# Fitting a minibinder to a HEPN AbiU2-like protein

The target, a HEPN AbiU2-like domain-containing protein from Synergistota: MNVQLERQFNRTSISIKDLDQAIKYLIRLNEIPVNSSDFEVRSALLVAAIISYSRPFSGNSEDEFATGTPKFGKNEQREIKDMIGEEAIAFHKMIIDLRNKAIAHSEYKKNPTRRLKEYPMENGFLTISRHFDILSVDLDTSYFLKLAEAVKKVLVNKLYTLNKSGR

The starting 68-residue minibinder: SRKKFSELSPEEQQEVLDQIRALAAGIKHPIDRELFIEALQTMVEASELFSEADIELFRVRVEVLKQS

Here is the predicted structure of the unmutated complex.
């Protein structure tokens, strides 16, 4: 019936799936010891969680302003702060900033001599993993999980509201 | 400018797949192995080094690892 409402519904649904993906990674990540021999698995889960969490807020042609979803406005922010505390928005912005650094600024030139001595494979996968210094900061992954769950709850409520309005 | 996955030599492409195989082989539980592979695919999809064709090729190559 209303094309704009159906588009908002679909994009909100996709954003919820993105948050579910981030939540899955964070649950498992929080179970893996920091000093484990599985640190590369842990690193992949963390980077993937940051990417997945950020997709509803990304500004590319597919995710730009995640219409109806990326309304991370004052009402949504107030709801999230009520659930998990005043630091939620600063933490959220830090995650978005980490996503940008992890994707856009994984640079060969920060490790040129090591690249020459190891494999010639500084593709995006290995570069992201090797530039984990940005993501090795003492990130509170338990609070990150709480944030992702809170944002998901807000989006589920929006989805429910959109479904009623579309009647 | 950085090279795309398809612009890597066959040896370089194989090294990427070998590293993924080694990491996946260290994961004993099938559910955890699946989750790790999903995480890698998420990273690849976000990387500017992978075109849509590269992403699909990578997806096909790593899907076999879930069954191992």
């Amino acid at each position: 019936m209303n094309v704009q409402l159906e588009r908002q519904f679909n994009r909100t649904s996709i954003s919820i799936k993105d948050l579910d993906q981030a939540i899955k990674y964070l649950i498992r990540l929080n179970e893996i010891p920091v000093n484990s021999s599985d640190f590369e698995v842990r690193s992949a889960l963390l980077v993937a969680a940051i990417i997945s969490y950020s997709r509803p807020f990304s500004g590319n042609s597919e995710d730009e302003f995640a219409t109806g979803t990326p309304k991370f406005g004052k009402n949504e922010q107030r709801e999230i702060k009520d659930m998990i505390g005043e630091e939620a928005i600063a933490f959220h912005k830090m995650i978005i900033d980490l996503r940008n650094k992890a994707i856009a600024h994984s640079e060969y030139k920060k490790n040129p001599t090591r690249r020459l001595k190891e494999y010639p494979m500084e593709n995006g996968f290995l570069t992201i993993s090797r530039h984990f210094d940005i993501l090795s900061v003492d990130l509170d992954t338990s609070y990150f999980l709480k944030l992702a769950e809170a944002v998901k709850k807000v989006l589920v409520n929006k989805l429910y509201t959109l479904n009623k309005s579309g009647r | 400018s950085r090279k795309k996955f398809s612009e890597l030599s066959p040896e370089e492409q194989q090294e990427v797949l070998d590293q993924i195989r080694a990491l996946a082989a260290g994961i004993k539980h099938p559910i955890d192995r699946e989750l790790f592979i999903e995480a890698l695919q998420t990273m690849v999809e976000a990387s500017e080094l992978f075109s849509e064709a590269d992403i699909e090729l990578f997806r096909v190559r790593v899907e076999v690892l879930k069954q191992s």

The site was largely helical. The binder's second helix lay across target A44, L45, A48 and I51, beside the polar K24, Y25 and R28, while its first helix reached a target loop around F125. All structures and binding outcomes here were predictions, with no measured affinities behind them. Each trial mutated the best design so far.

## Trial 1: R33K

We began in the binder's second helix, where R33 had no steady target contact. With R33K, the modelled interface improved greatly, and the mutation was kept. The pose shifted, but lysine made no steady contact either, so contacts did not explain the gain.

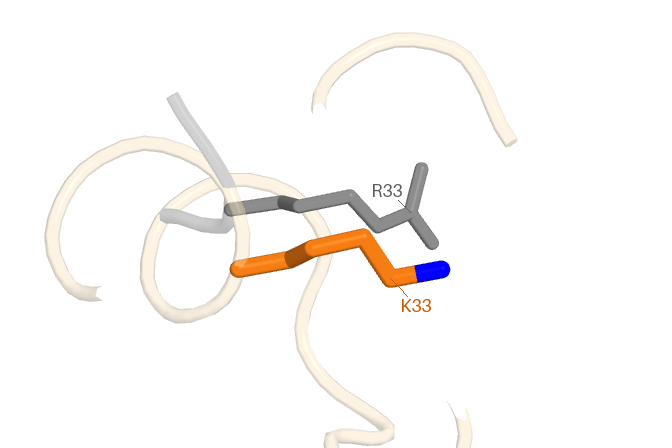
R33K, with the old side chain gray and the new one orange; target residues, blue in these close-ups, are too distant to appear. Only one of the repeated predictions is pictured each time, with dashes for its possible hydrogen bonds; a bond that most other predictions lack is treated as absent in the text.

## Trial 2: L23F

L23, in the first helix, rested against target E40. Computed binding went down with L23F. The ring also reached target V41 and N123, while the hydrogen bond to target Y25 passed from binder T42 to E38. The extra bulk may have disturbed the neighbouring helix.

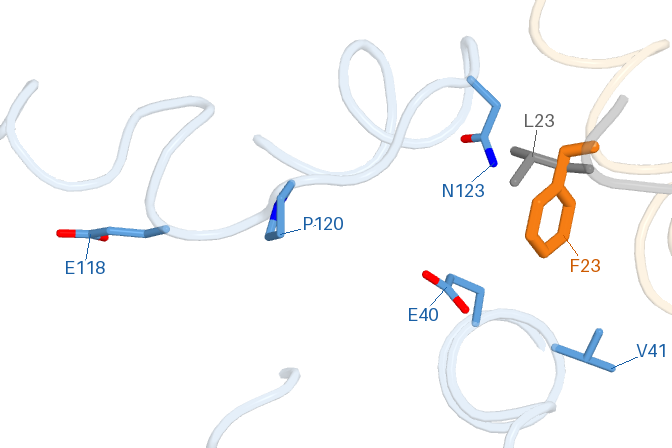
L23F beside target E40, V41 and N123.

## Trial 3: H29L/E38N

Binder H29 grazed target R28 from a loop, and second-helix E38 formed a salt bridge with target K24. Under H29L/E38N, the modelled interface deteriorated sharply. L29 had no steady partner, and N38 packed against target Y25 with a backbone hydrogen bond. The missing salt bridge was a plausible cause, though either mutation could have contributed.

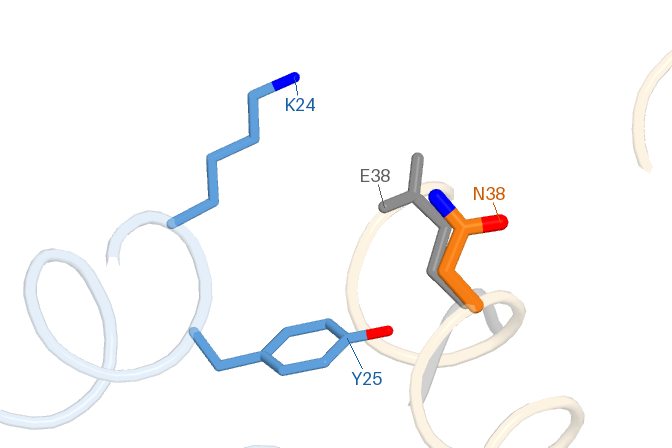
E38N with target K24 and Y25.

## Trial 4: T42D

T42, in the second helix, hydrogen-bonded to target Q21 and Y25 and packed against A48 and I51. T42D sent computed binding far down, leaving no reliable pose. Threonine offers both a hydroxyl and a methyl group; aspartate probably put a charge where that mixed surface could not accommodate it.

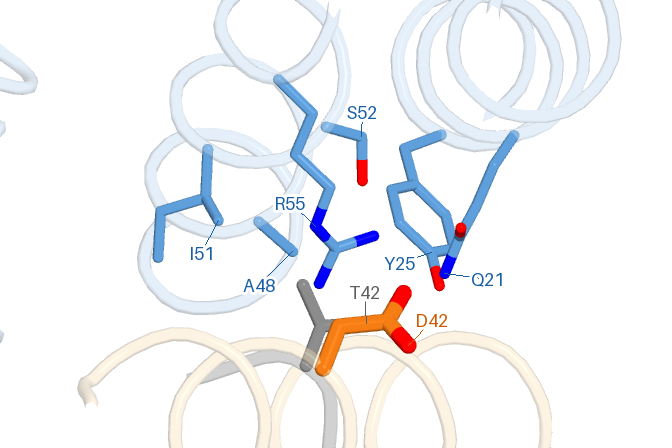
T42D laid onto the earlier pose, near target Q21, Y25, A48 and I51.

## Trial 5: E38Q

E38Q removed the charge that paired with target K24 while preserving side-chain length. The modelled interface deteriorated. Glutamine hydrogen-bonded to K24 and contacted target Y25, but the pose shifted and binder E45 lost its salt bridge to target R55. As with asparagine, a neutral amide seemed a poor substitute for the acid.

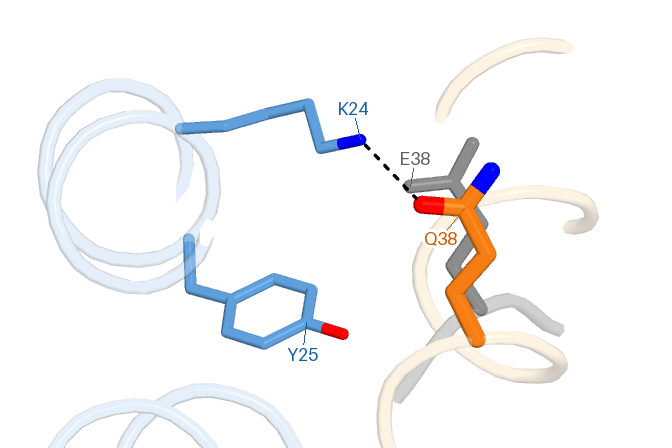
E38Q with target K24 and Y25.

## Trial 6: A39M/M43F

A39M/M43F enlarged two second-helix residues: A39, against target A44 and L45, and M43, against target A44, V47 and F125. Computed binding fell. The binder took a different pose, with M39 on target V47, I51 and A102, and F43 on L135. The original fit probably lacked room for one or both.

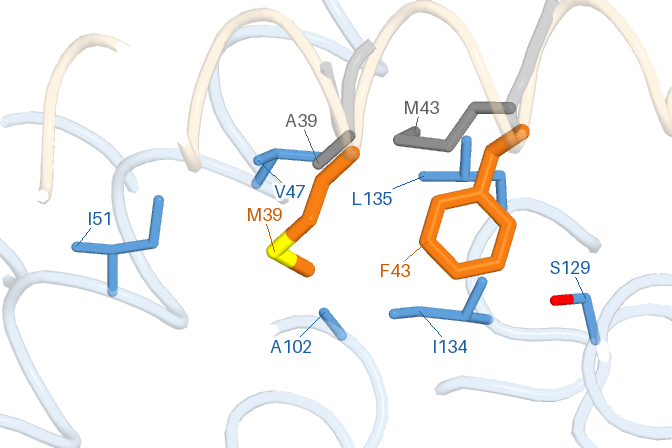
A39M/M43F with target V47, I51, A102 and L135, the old binder laid onto the new pose.

## Trial 7: L23R

L23R placed a positive charge where leucine touched target E40. The result was a drop in computed binding. Arginine did form a salt bridge with E40, but the pose shifted and binder M43 left target F125. Like phenylalanine, it may have been too large here.

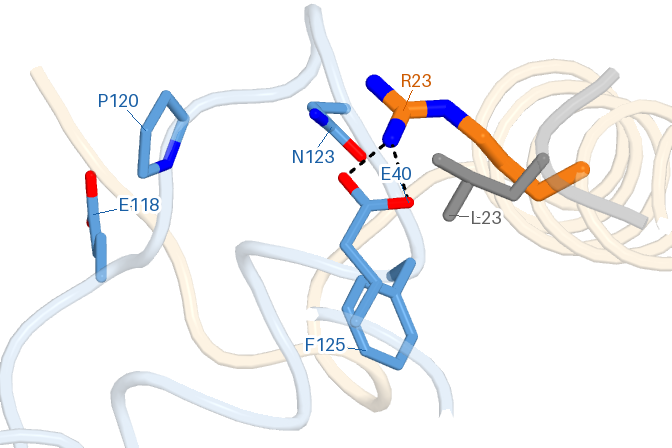
L23R near target E40, N123 and F125.

## Trial 8: L23V/E48Q

L23V/E48Q shortened the leucine on target E40 and neutralized a loop glutamate that brushed target I103 and S106. Computed binding held about level, and the pair was not kept. V23 still touched E40, while Q48 met target E107. A smaller aliphatic residue seemed tolerable at 23, at least in this combination.

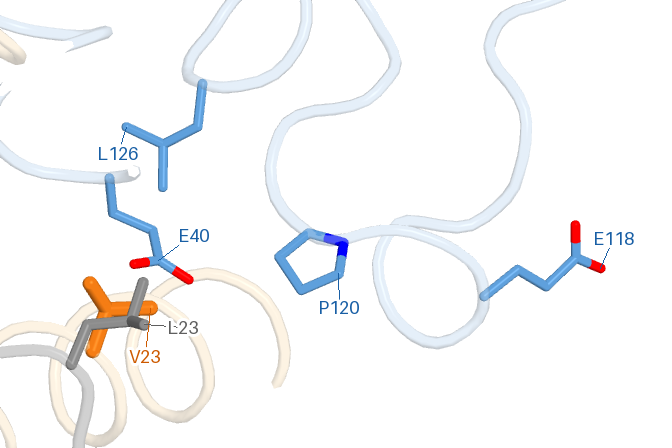
L23V near target E40, P120 and L126.

## Trial 9: V16L/R59K

Neither V16, in the first helix, nor R59, in the third, had a steady target contact. The modelled interface improved with V16L/R59K, and both were carried forward. L16 reached target T127 and binder R2 gained target R130, although binder L40 and M43 left target F125. K59 had no steady partner. Leucine's longer reach may have helped, but its effect was not isolated.

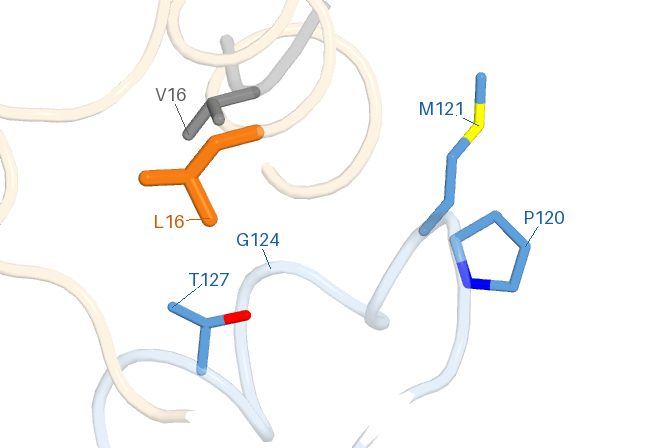
V16L beside target M121, G124 and T127.

## Trial 10: A39L

A39L enlarged the alanine facing target A44 and L45, this time alone. Computed binding plunged, and no dependable pose emerged. Together with the methionine variant, this suggested that the helices approached too closely here for a large side chain.

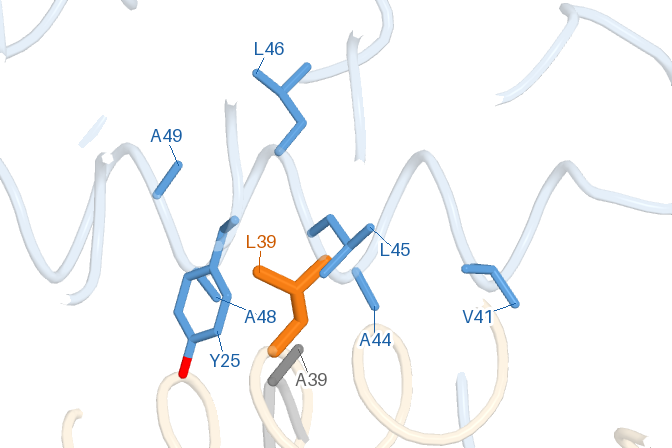
A39L laid onto the earlier pose, near target A44, L45 and A48.

## Trial 11: L35I

Second-helix L35 nestled against target K24, Y25 and R28. With L35I, the modelled interface deteriorated severely. The binder's placement became uncertain. Isoleucine has the same size but branches nearer the backbone, which may have spoiled the packing or the helix itself.

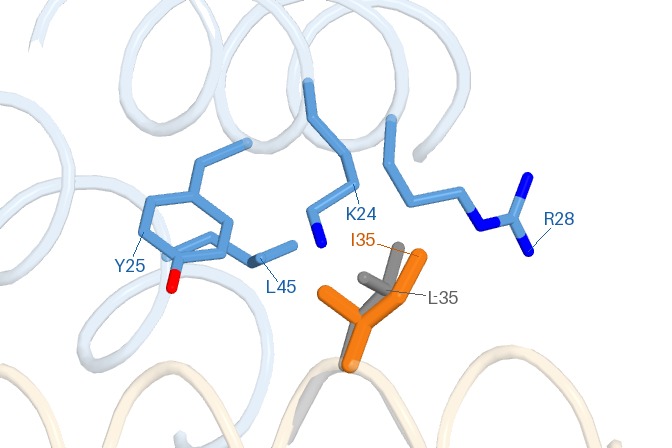
L35I among target K24, Y25, R28 and L45.

## Trial 12: I27V

I27V trimmed one carbon from the loop residue resting on target V41. Computed binding went down steeply. No trustworthy pose remained to inspect, but valine may have been too short to maintain that hydrophobic contact.

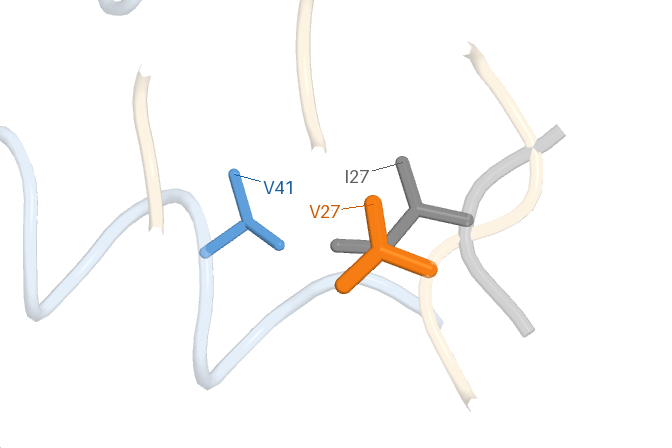
I27V beside target V41.

## Trial 13: L16V/I27L

L16V/I27L restored valine where leucine touched target T127 and reshaped the residue on target V41. The modelled interface deteriorated markedly. In a shifted pose, V16 met target M121 and N123, L27 touched target D38 and V41, and binder D32 came near the like-charged D38. Position 27 may have needed isoleucine's particular shape, though the reversal at 16 could have shared the blame.

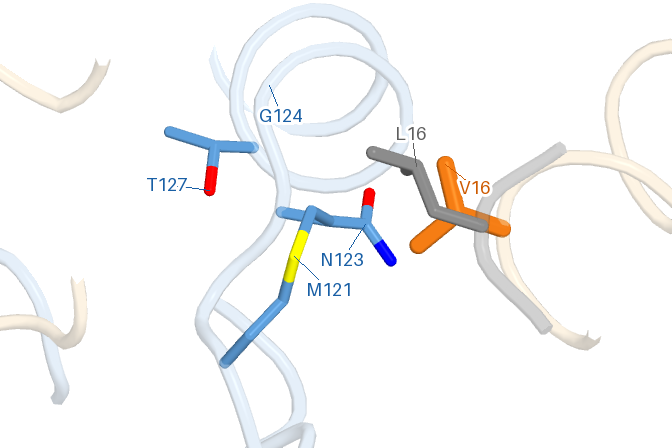
L16V near target M121, N123 and T127.

## Trial 14: Q19D

First-helix Q19 packed against target G124 and hydrogen-bonded to its backbone. Q19D lowered computed binding. Aspartate made no steady contact, probably because it was shorter and lacked glutamine's hydrogen-bond donor. Binder M43 also lost target A44, although it and L40 regained target F125.

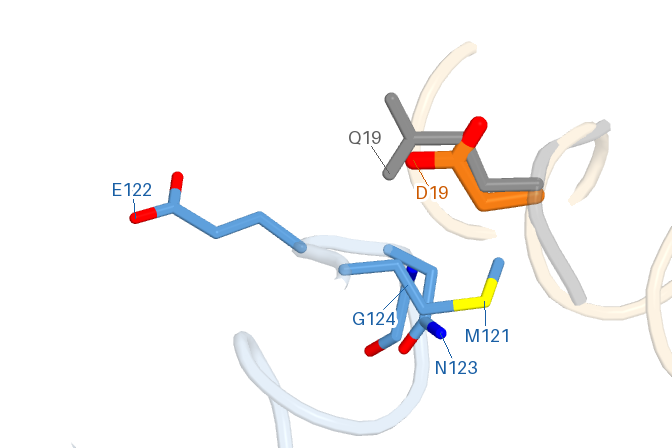
Q19D beside the target loop from M121 to G124.

## Trial 15: R61M

R61, in the third helix, had no steady partner on the target. Computed binding went up with R61M, which was kept. Methionine packed against target F132, and in the shifted pose binder E48 paired with target R99 and binder L49 met target I51. A flexible nonpolar chain probably suited the aromatic ring better than arginine had.

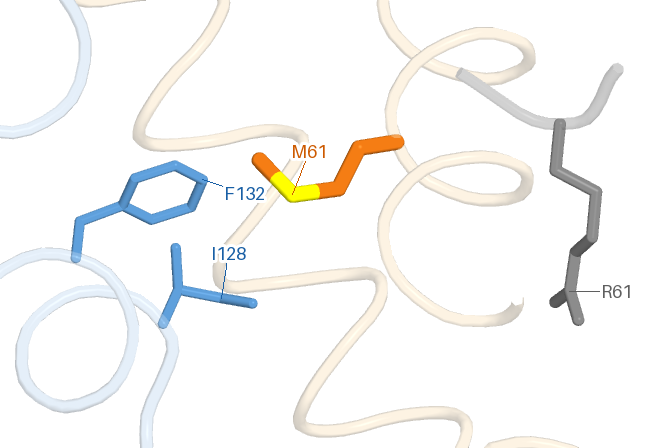
R61M with target I128 and F132, the old binder laid onto the new pose.

## Trial 16: E11D

E11D shortened a first-helix acid that lacked steady target contacts. The modelled interface was essentially unchanged, and the mutation was left behind. Aspartate also stayed clear of the target, consistent with a position outside the interface.

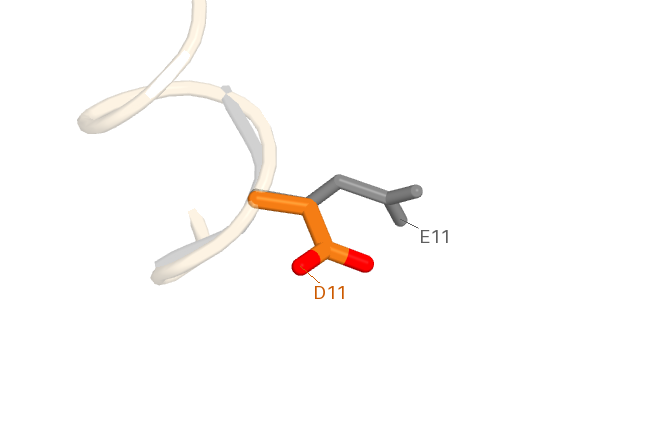
E11D, with the old binder laid onto the new pose and no target residue close enough to draw.

## The final design

The best design overall carried V16L/R33K/R59K/R61M: SRKKFSELSPEEQQELLDQIRALAAGIKHPIDKELFIEALQTMVEASELFSEADIELFKVMVEVLKQS

Its modelled interface was confidently placed and greatly improved over the start.

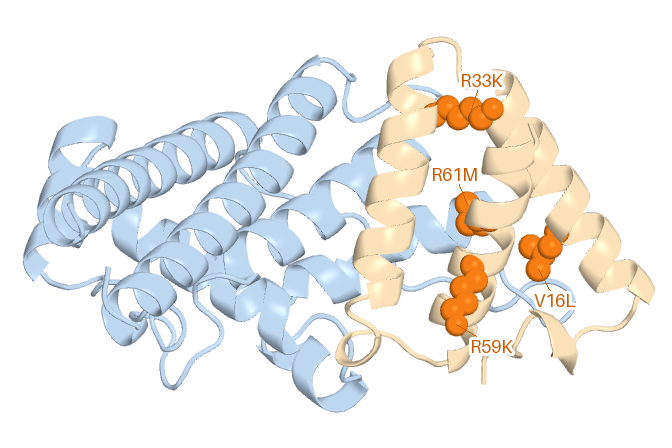
The final complex, with the target pale blue, the binder pale orange and the changed side chains as orange spheres.

## What this target wanted

The predictions favored a closely fitted second helix: a small alanine at binder 39 against target A44 and L45, leucine at 35 against target K24, Y25 and R28, an acid at 38 for target K24, and threonine at 42 between polar and hydrophobic target residues. Binder F36 and M43 added nonpolar packing, while D32, E45 and E48 paired with target R28, R55 and R99, though these roles were not tested singly.

Around that core, they favored isoleucine at 27 on target V41, a modest aliphatic residue at 23, glutamine at 19 for a hydrogen bond to the target backbone, and methionine at 61 on target F132. Leucine at 16, finally on target F125 and I128, was supported only by paired mutations. Lysine at 33 was strongly preferred for reasons the contacts did not reveal.

The predictions argued against bulk at 23 or 39, aspartate at 19 or 42, and neutralizing 38. Even conservative swaps at 27 and 35 were costly, and a new salt bridge did not guarantee better computed binding.